# Changing a minibinder against a phosphopantetheine-binding protein

The target is a phosphopantetheine-binding protein from Actinomycetes.

Target sequence: MTTSNAPASNSPASDAPASGDDRFAGLAALVVEVKPGLGDLTLTPEQSLVDDLGLDSLDLLQLARKINRKLGGDFDLDAWNEQADTHRRSLGSVLAAIEPTAV

Starting binder sequence: SNNVVTKRDEENFDILYKGLKRLHKKEPKKTIRILRILLRAVAGGVPIKAKDKNEKFAFLMRMVAVQFKKHPRRTLRFLKLMLKELLN

This is the structural model for those sequences.
Amino acid sequence: MTTSNAPASNSPASDAPASGDDRFAGLAALVVEVKPGLGDLTLTPEQSLVDDLGLDSLDLLQLARKINRKLGGDFDLDAWNEQADTHRRSLGSVLAAIEPTAV
Amino acid sequence: SNNVVTKRDEENFDILYKGLKRLHKKEPKKTIRILRILLRAVAGGVPIKAKDKNEKFAFLMRMVAVQFKKHPRRTLRFLKLMLKELLN
């Protein structure tokens, strides 16, 4: 009875993660909902939400609420913000904070 | 005696300040009330002689900045809690 685990739901690649572009596009759309003036910009994972895109604390709080409601993540704004020295509040770091483990 | 303000503390304070400034433009009475609650909790309250809402906000933010320099993480914690309560 070695490893025959039910969690490996068999064969499907159906739970393979969506492409990074699709999930990033979803996040970027939420950023534009919070701050509509960004709709004319091409958003990239390297941009800082604060330093490059100009979001303030109200924007960040509203973004976190939208992420949790619409993308199904459990994004913890306070924990993420405590690591800002490492990830510089980049868009990519938000996406990484809500990515599920590949299962 | 005093805590050292780190670069991250300054950045966190700046983005909180910008959010509060924007909230003050939209809901000045709520924002002034929140700042008064914070200052009562951390400094025992402050007298305010100004009657104009913008002058009250500017004065209250100066007092919050004083508290931030003295106790940066405590002040940041109270600001975050107050903002979350406003947007609840």
């Amino acid at each position: 009875m070695t490893t025959s685990n039910a969690p490996a739901s068999n064969s499907p690649a159906s739970d393979a993660p969506a492409s990074g572009d699709d999930r990033f596009a979803g996040l970027a759309a939420l950023v534009v909902e919070v701050k509509p003036g960004l709709g004319d910009l091409t958003l990239t994972p390297e941009q800082s939400l604060v330093d490059d895109l100009g979001l303030d604390s109200l924007d960040l709080l509203q973004l976190a609420r939208k992420i949790n409601r619409k993308l199904g993540g459990d994004f913890d704004l306070d924990a993420w913000n405590e690591q800002a020295d490492t990830h510089r509040r980049s868009l990519g770091s938000v996406l990484a904070a809500i990515e599920p483990t590949a299962v | 005696s005093n805590n050292v303000v780190t670069k991250r503390d300054e950045e966190n304070f700046d983005i909180l300040y910008k959010g509060l400034k924007r909230l003050h433009k939209k809901e000045p009475k709520k924002t002034i009330r929140i700042l008064r609650i914070l200052l009562r909790a951390v400094a025992g309250g402050v007298p305010i002689k100004a009657k104009d809402k913008n002058e009250k906000f500017a004065f209250l933010m100066r007092m919050v900045a004083v508290q931030f320099k003295k106790h940066p993480r405590r002040t940041l914690r109270f600001l975050k809690l107050m903002l979350k309560e406003l947007l609840n």

All structures and binding outcomes here are predicted by computation, and none is measured.

## N12L/G19H

Both changes lie in the binder's first helix. The starting design has no reliable placement on the target, so neither N12 nor G19 has a known partner. Predicted affinity falls. The variant is just as uncertainly placed, leaving no contacts to explain the result, and the starting design remains the running best.

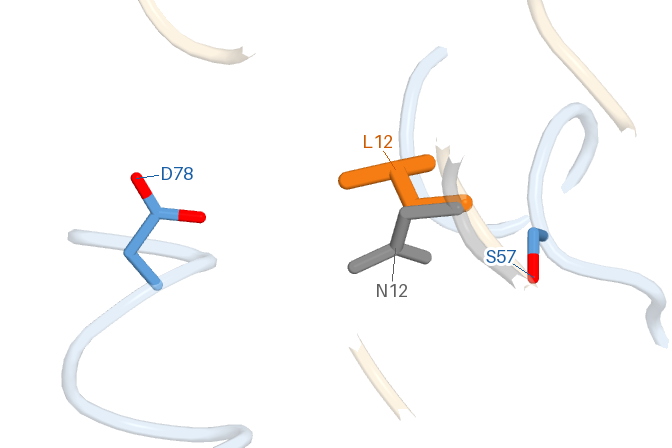
N12L near target S57 and D78, with the old binder laid onto the new pose; in close-ups the old side chain is gray, the new one orange and target residues blue. Throughout, dashed lines are the polar contacts of just the one model drawn; the text follows the consensus of the predictions, so the two can differ.

## I15M/K18R

Binder I15 and K18, a turn apart on the first helix, also have no assignable partners. The pair is computed to be favorable and becomes the running best.

A defined pose appears. M15 nestles against target V50 and R89 and makes a backbone-to-backbone hydrogen bond with S57, while R18 lies against target D56 and hydrogen-bonds to the G54 backbone. Flexible methionine and arginine's spread of hydrogen-bond donors plausibly suit this acidic loop and its surroundings, though their contributions cannot be separated.

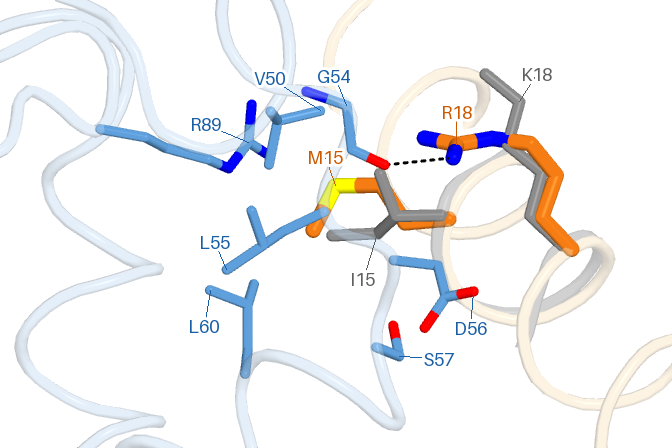
I15M/K18R with target V50, G54, L55, D56, S57, L60 and R89.

## E11S/L83N

Binder E11 forms a salt bridge with target R89, and L83, in the fourth helix, rests on target L61. Predicted affinity falls sharply, and the pose becomes uncertain. Serine cannot supply the charge and asparagine is a poor partner for leucine, so either loss could be responsible.

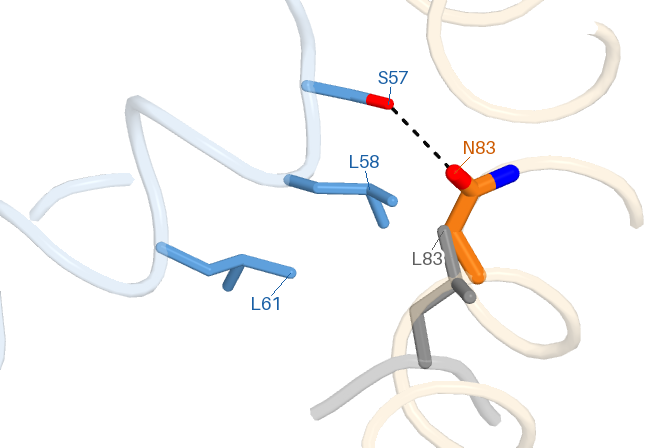
L83N with target S57, L58 and L61.

## E11Y/L87V

Here tyrosine replaces the glutamate paired with target R89, and valine replaces binder L87, which covers target L58 and L61. The result is computed to be strongly unfavorable, with no dependable placement. The charge pair is again impossible, and valine may be too short to reach the leucines.

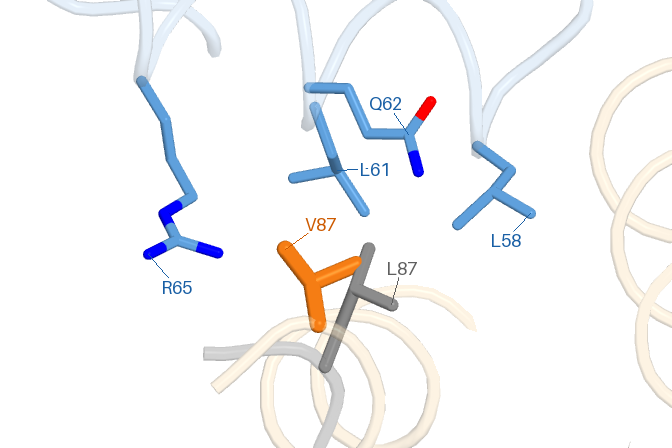
L87V with target L58, L61, Q62 and R65.

## R8K/M15F

Binder R8 leans on target D85, and M15 sits by target V50, S57 and R89. With both replaced, predicted affinity falls steeply and the binder has no clear position. Each change keeps the general chemistry, so shape may matter: lysine lacks arginine's flat tip, and a rigid ring may not fit where methionine does.

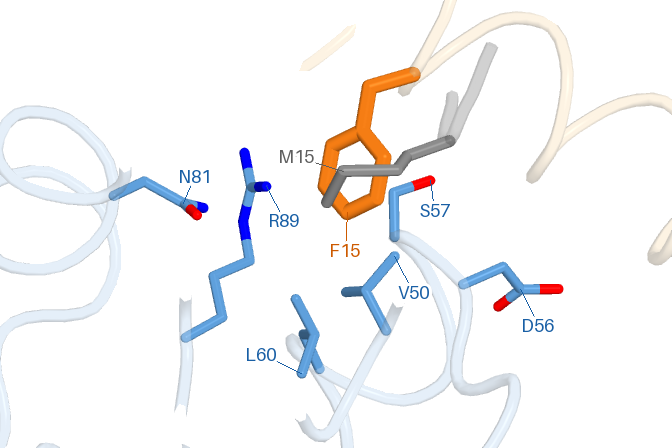
M15F with target V50, D56, S57, L60, N81 and R89.

## E11H/K80L

Histidine replaces binder E11, the partner of target R89, and leucine replaces K80, which only grazes target D78. This variant is computed to be highly unfavorable and loses its defined pose. Every replacement of E11 so far does badly, suggesting that the acid matters, although each comes with a second change.

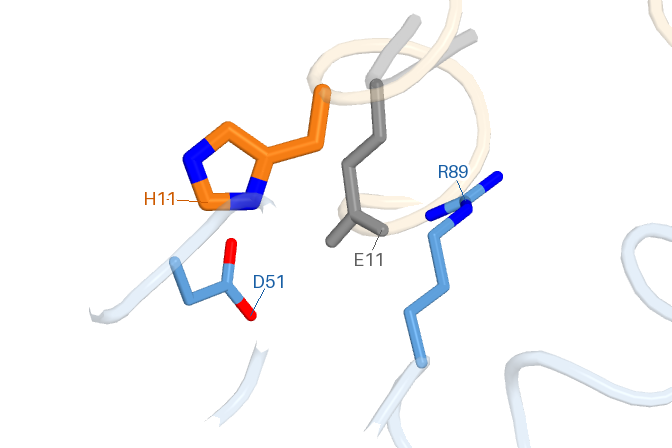
E11H with target D51 and R89.

## R8I/R22H

Binder R8 contacts target D85, while R22 lies against target D56 and forms salt bridges with D56 and D59. A large fall in predicted affinity follows, and the placement is no longer trustworthy. Removing positive charge opposite these acids is a likely cause, since isoleucine has none and histidine is short and mostly neutral.

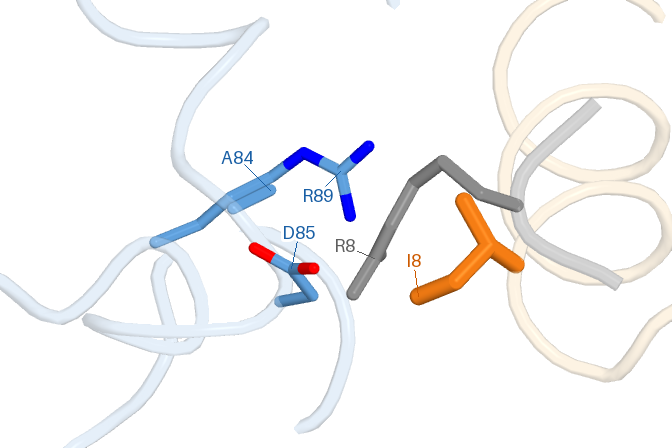
R8I with target A84, D85 and R89.

## V66R/K84L

Binder V66, in the third helix, has no lasting target contact. K84, in the fourth, touches target L61 and pairs with D78. Predicted affinity rises substantially, and both changes enter the running best.

The pose shifts. R66 reaches target E82, making a salt bridge and a hydrogen bond to its backbone, whereas L84 has no steady partner. Binder M15 adds contact with target D56, and R8 meets target R88 despite their like charges. Binder N12 loses a hydrogen bond to target N81, and L16 loses its backbone hydrogen bond and packing with target S57. A long cation reaching an acid is the most visible explanation, but K84L may also help the binder settle differently.

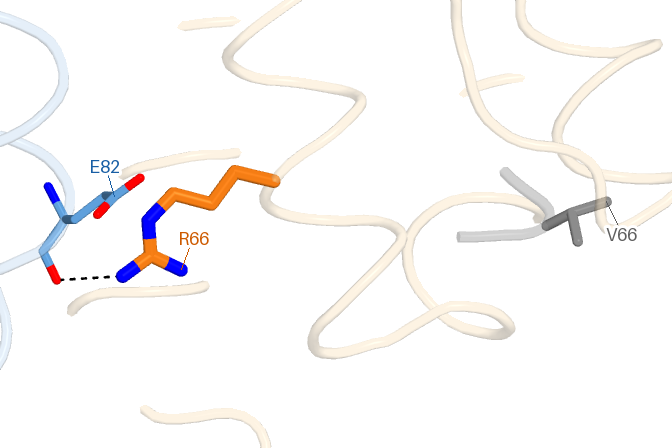
V66R with target E82, the old binder laid onto the new pose.

## N12E/I37A

Binder N12 now hydrogen-bonds to target R89, while I37, in the second helix, makes no persistent target contact. The combination is computed to be very unfavorable and yields no reliable pose. The contacts do not explain this, since glutamate should suit an arginine. Trimming I37 might weaken the binder's own fold.

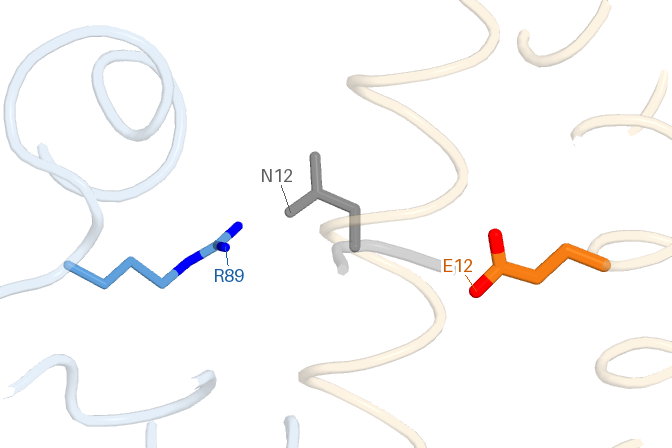
N12E with target R89, the variant laid onto the earlier design's pose.

## R22L/E55I

Binder R22 bridges target D56 and D59 and touches L58; E55, in the third helix, pairs with target R65 and touches L61. Predicted affinity falls a long way, leaving the placement in doubt. Hydrophobic replacements could still meet the leucines, but probably cannot make up for the lost salt bridges.

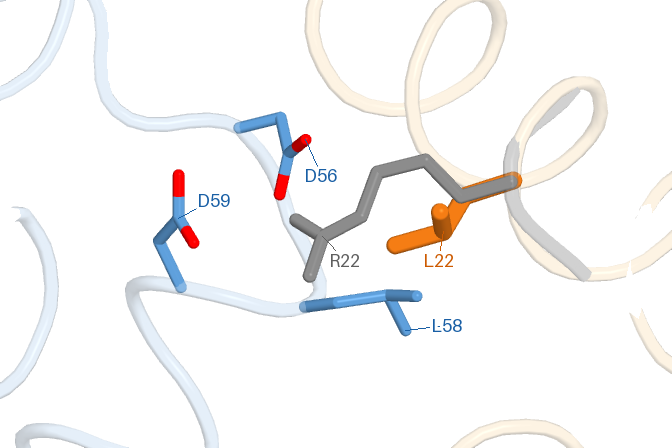
R22L with target D56, L58 and D59, the variant laid onto the earlier design's pose.

## N12E/L23Q

The change to binder N12, which hydrogen-bonds to target R89, is now joined by one to L23, which lies against target L58. This too is computed to be strongly unfavorable, without a settled pose. Glutamine may be a poorer neighbor for L58, but the pair does not reveal which change does the damage.

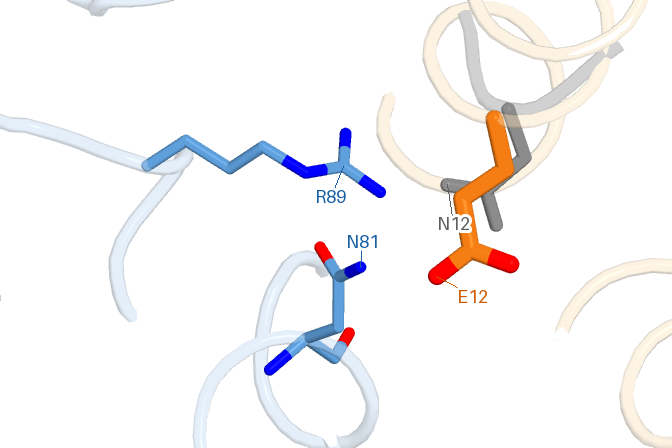
N12E with target N81 and R89, the variant laid onto the earlier design's pose.

## F59H/R66P

Both changes are in the binder's third helix, where F59 fits against target S57, L61 and L77 and R66 pairs with target E82. Predicted affinity falls heavily.

The pose shifts, neither H59 nor P66 keeps a steady contact, and binder R8 parts from target A84, D85 and R88. Histidine is probably too polar for the leucine patch, while proline removes the charge and may distort the helix.

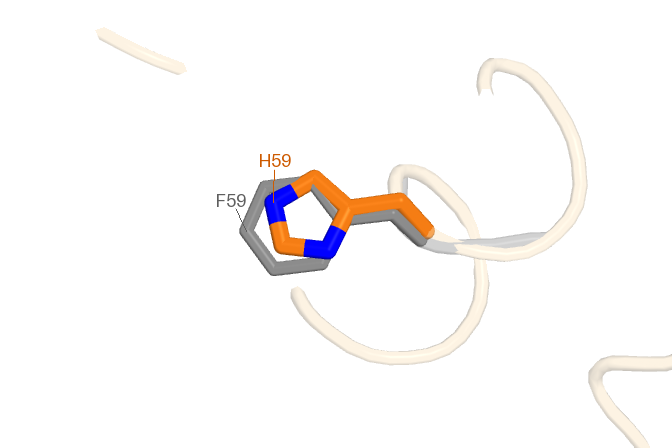
F59H, with the old binder laid onto the new pose and no target residue close enough to draw.

## L16I/L23Q

Binder L16 just brushes target S57, and L23 rests on target L58. The variant is computed to be unfavorable, though it keeps a defined pose. I16 and Q23 retain the same partners, and binder R8 loses touch with target A84. So small a difference explains little, but L23Q now features in two setbacks, hinting that L58 prefers a nonpolar neighbor.

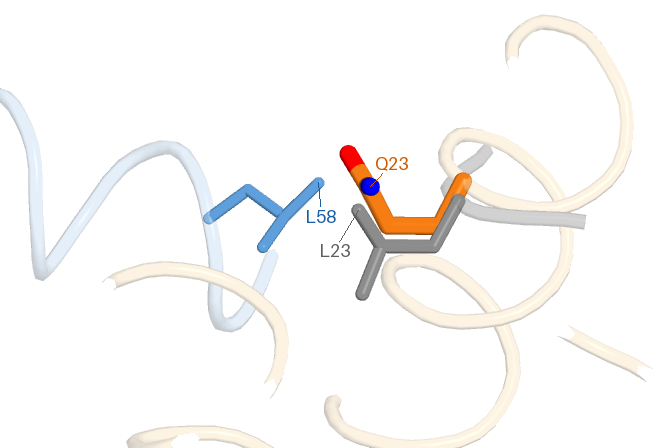
L23Q with target L58.

## N12E/L16I

Binder N12, hydrogen-bonded to target R89, and L16, in glancing contact with target S57, now change together. Predicted affinity rises, making this the running best.

E12 forms a salt bridge with target R89 and a hydrogen bond to N81, while I16 still only skims S57. Binder R8 gains a backbone hydrogen bond with target R89, and M63 meets target S57. Contacts lapse between binder M15 and target R89, binder E55 and target L61, and binder L60 and target L58. The new charge pair is a plausible source of the gain. Yet each change does poorly in other company, so the benefit seems to depend on context.

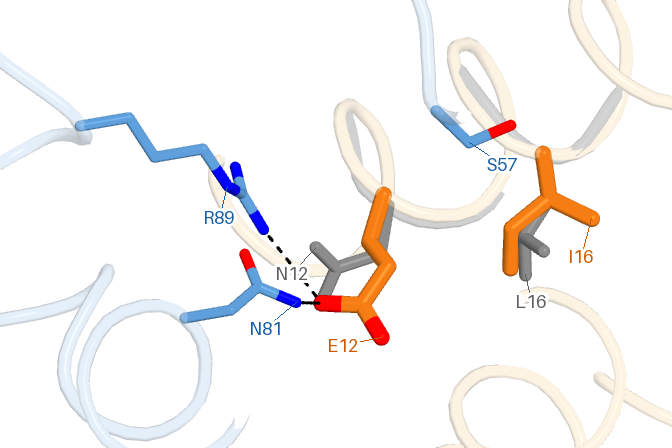
N12E/L16I with target S57, N81 and R89.

## R8I/E12D

Binder R8 lies along target A84, D85 and R88 and has a backbone hydrogen bond with R89; E12 engages target N81 and R89. Replacing them is computed to be markedly unfavorable, and the pose is no longer well defined. Aspartate keeps the charge but may lack the reach, and isoleucine probably cannot span the surface that R8 covers.

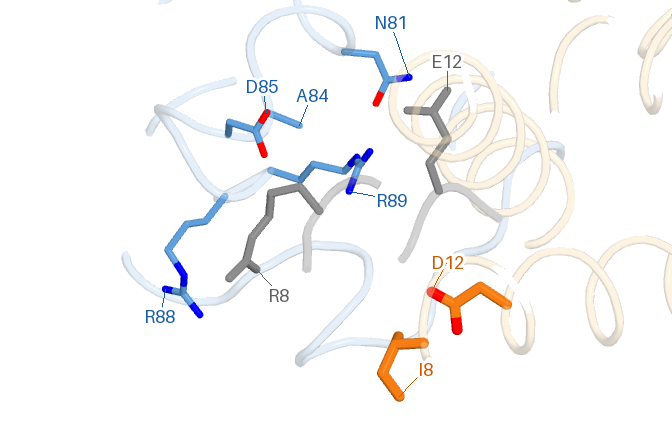
R8I/E12D with target N81, A84, D85, R88 and R89, the variant laid onto the earlier design's pose.

## M15I/K56E

Binder M15 touches target V50, D56 and L60 and hydrogen-bonds through its backbone to S57. Binder K56 stretches across target L58 and L61. Predicted affinity falls sharply, with no credible placement. The branched isoleucine, also present in the unplaced starting design, may fit this site badly, and glutamate brings negative charge toward a largely acidic surface.

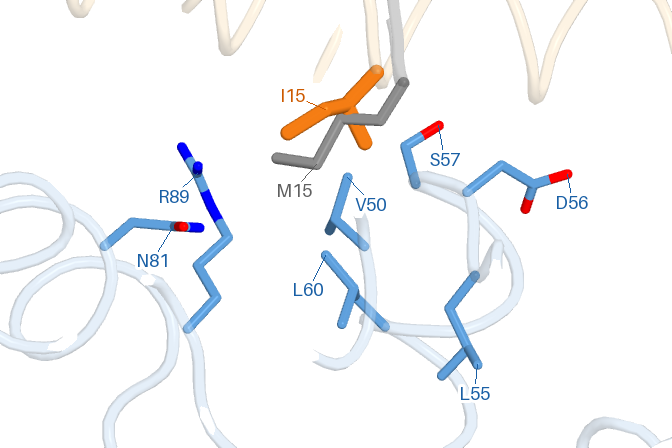
M15I with target V50, L55, D56, S57, L60, N81 and R89.

## R22W/M63L

Binder R22 pairs with target D56 and D59 and touches L58, while M63 sits against target S57. The changes are computed to be strongly unfavorable, and the binder's position becomes uncertain. Like histidine and leucine before it, tryptophan cannot be expected to replace those salt bridges, although M63L may contribute.

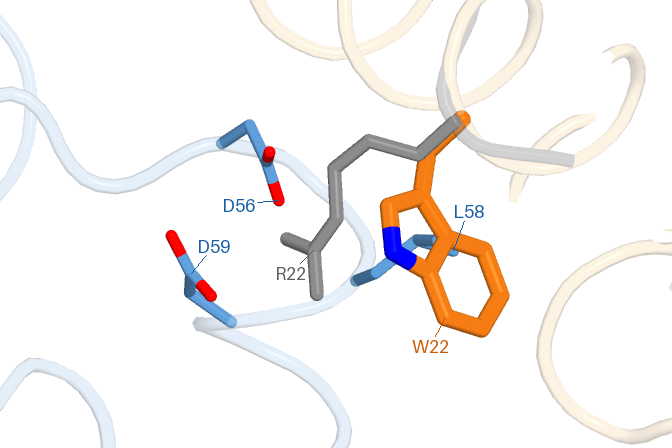
R22W with target D56, L58 and D59, the variant laid onto the earlier design's pose.

## E12R/R62K

Binder E12 engages target N81 and R89, and R62 lies against target D78 in a salt bridge. Predicted affinity falls greatly, and no dependable pose remains. The charge reversal would set arginine against arginine, making it a likelier cause than the conservative R62K.

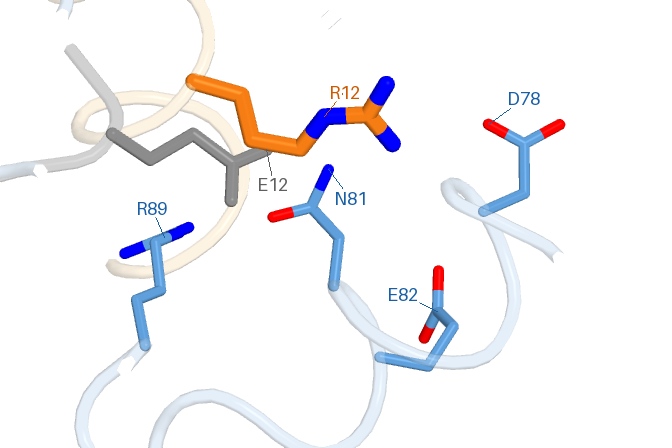
E12R with target D78, N81, E82 and R89.

## The overall best design

The best design carries I15M/K18R, V66R/K84L and N12E/L16I. Its predicted affinity is far above that of the start, and its interface is modelled with confidence.

Final binder sequence: SNNVVTKRDEEEFDMIYRGLKRLHKKEPKKTIRILRILLRAVAGGVPIKAKDKNEKFAFLMRMVARQFKKHPRRTLRFLKLMLLELLN

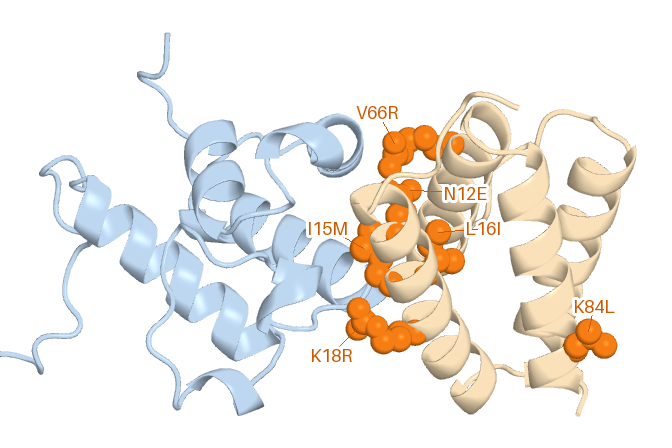
The final complex, with the target pale blue, the binder pale orange and side chains that differ from the start as orange spheres.

## What this target wants from a binder

The predictions favor an interface carried by the binder's first and third helices, with charged side chains around a hydrophobic patch. Because changes come in pairs, preferences at single positions remain inferences.

On the first helix, they favor glutamates at 11 and 12 for target R89, a flexible methionine at 15 for target V50, D56 and L60, and arginines at 18 and 22 for the target's G54 to D59 stretch. Arginine also suits position 8, along target A84, D85 and R88, despite the nearby like charge.

On the third helix, they favor phenylalanine at 59 against target L61 and L77, glutamate at 55 for target R65, and arginines at 62 and 66 for target D78 and E82, though R66 ends up in contact with E82 without its earlier salt bridge. Binder L23 and K56 cover target L58. Untested contacts complete the rim: binder K7 with target D51, and binder T6 and K70 with target D85.

The predictions argue against removing the charge at binder positions 11 or 22, shortening or reversing the acid at 12, and placing a ring or branched side chain at 15. They also discourage polar replacements for the hydrophobic residues facing target L58 and L61, and proline within the third helix.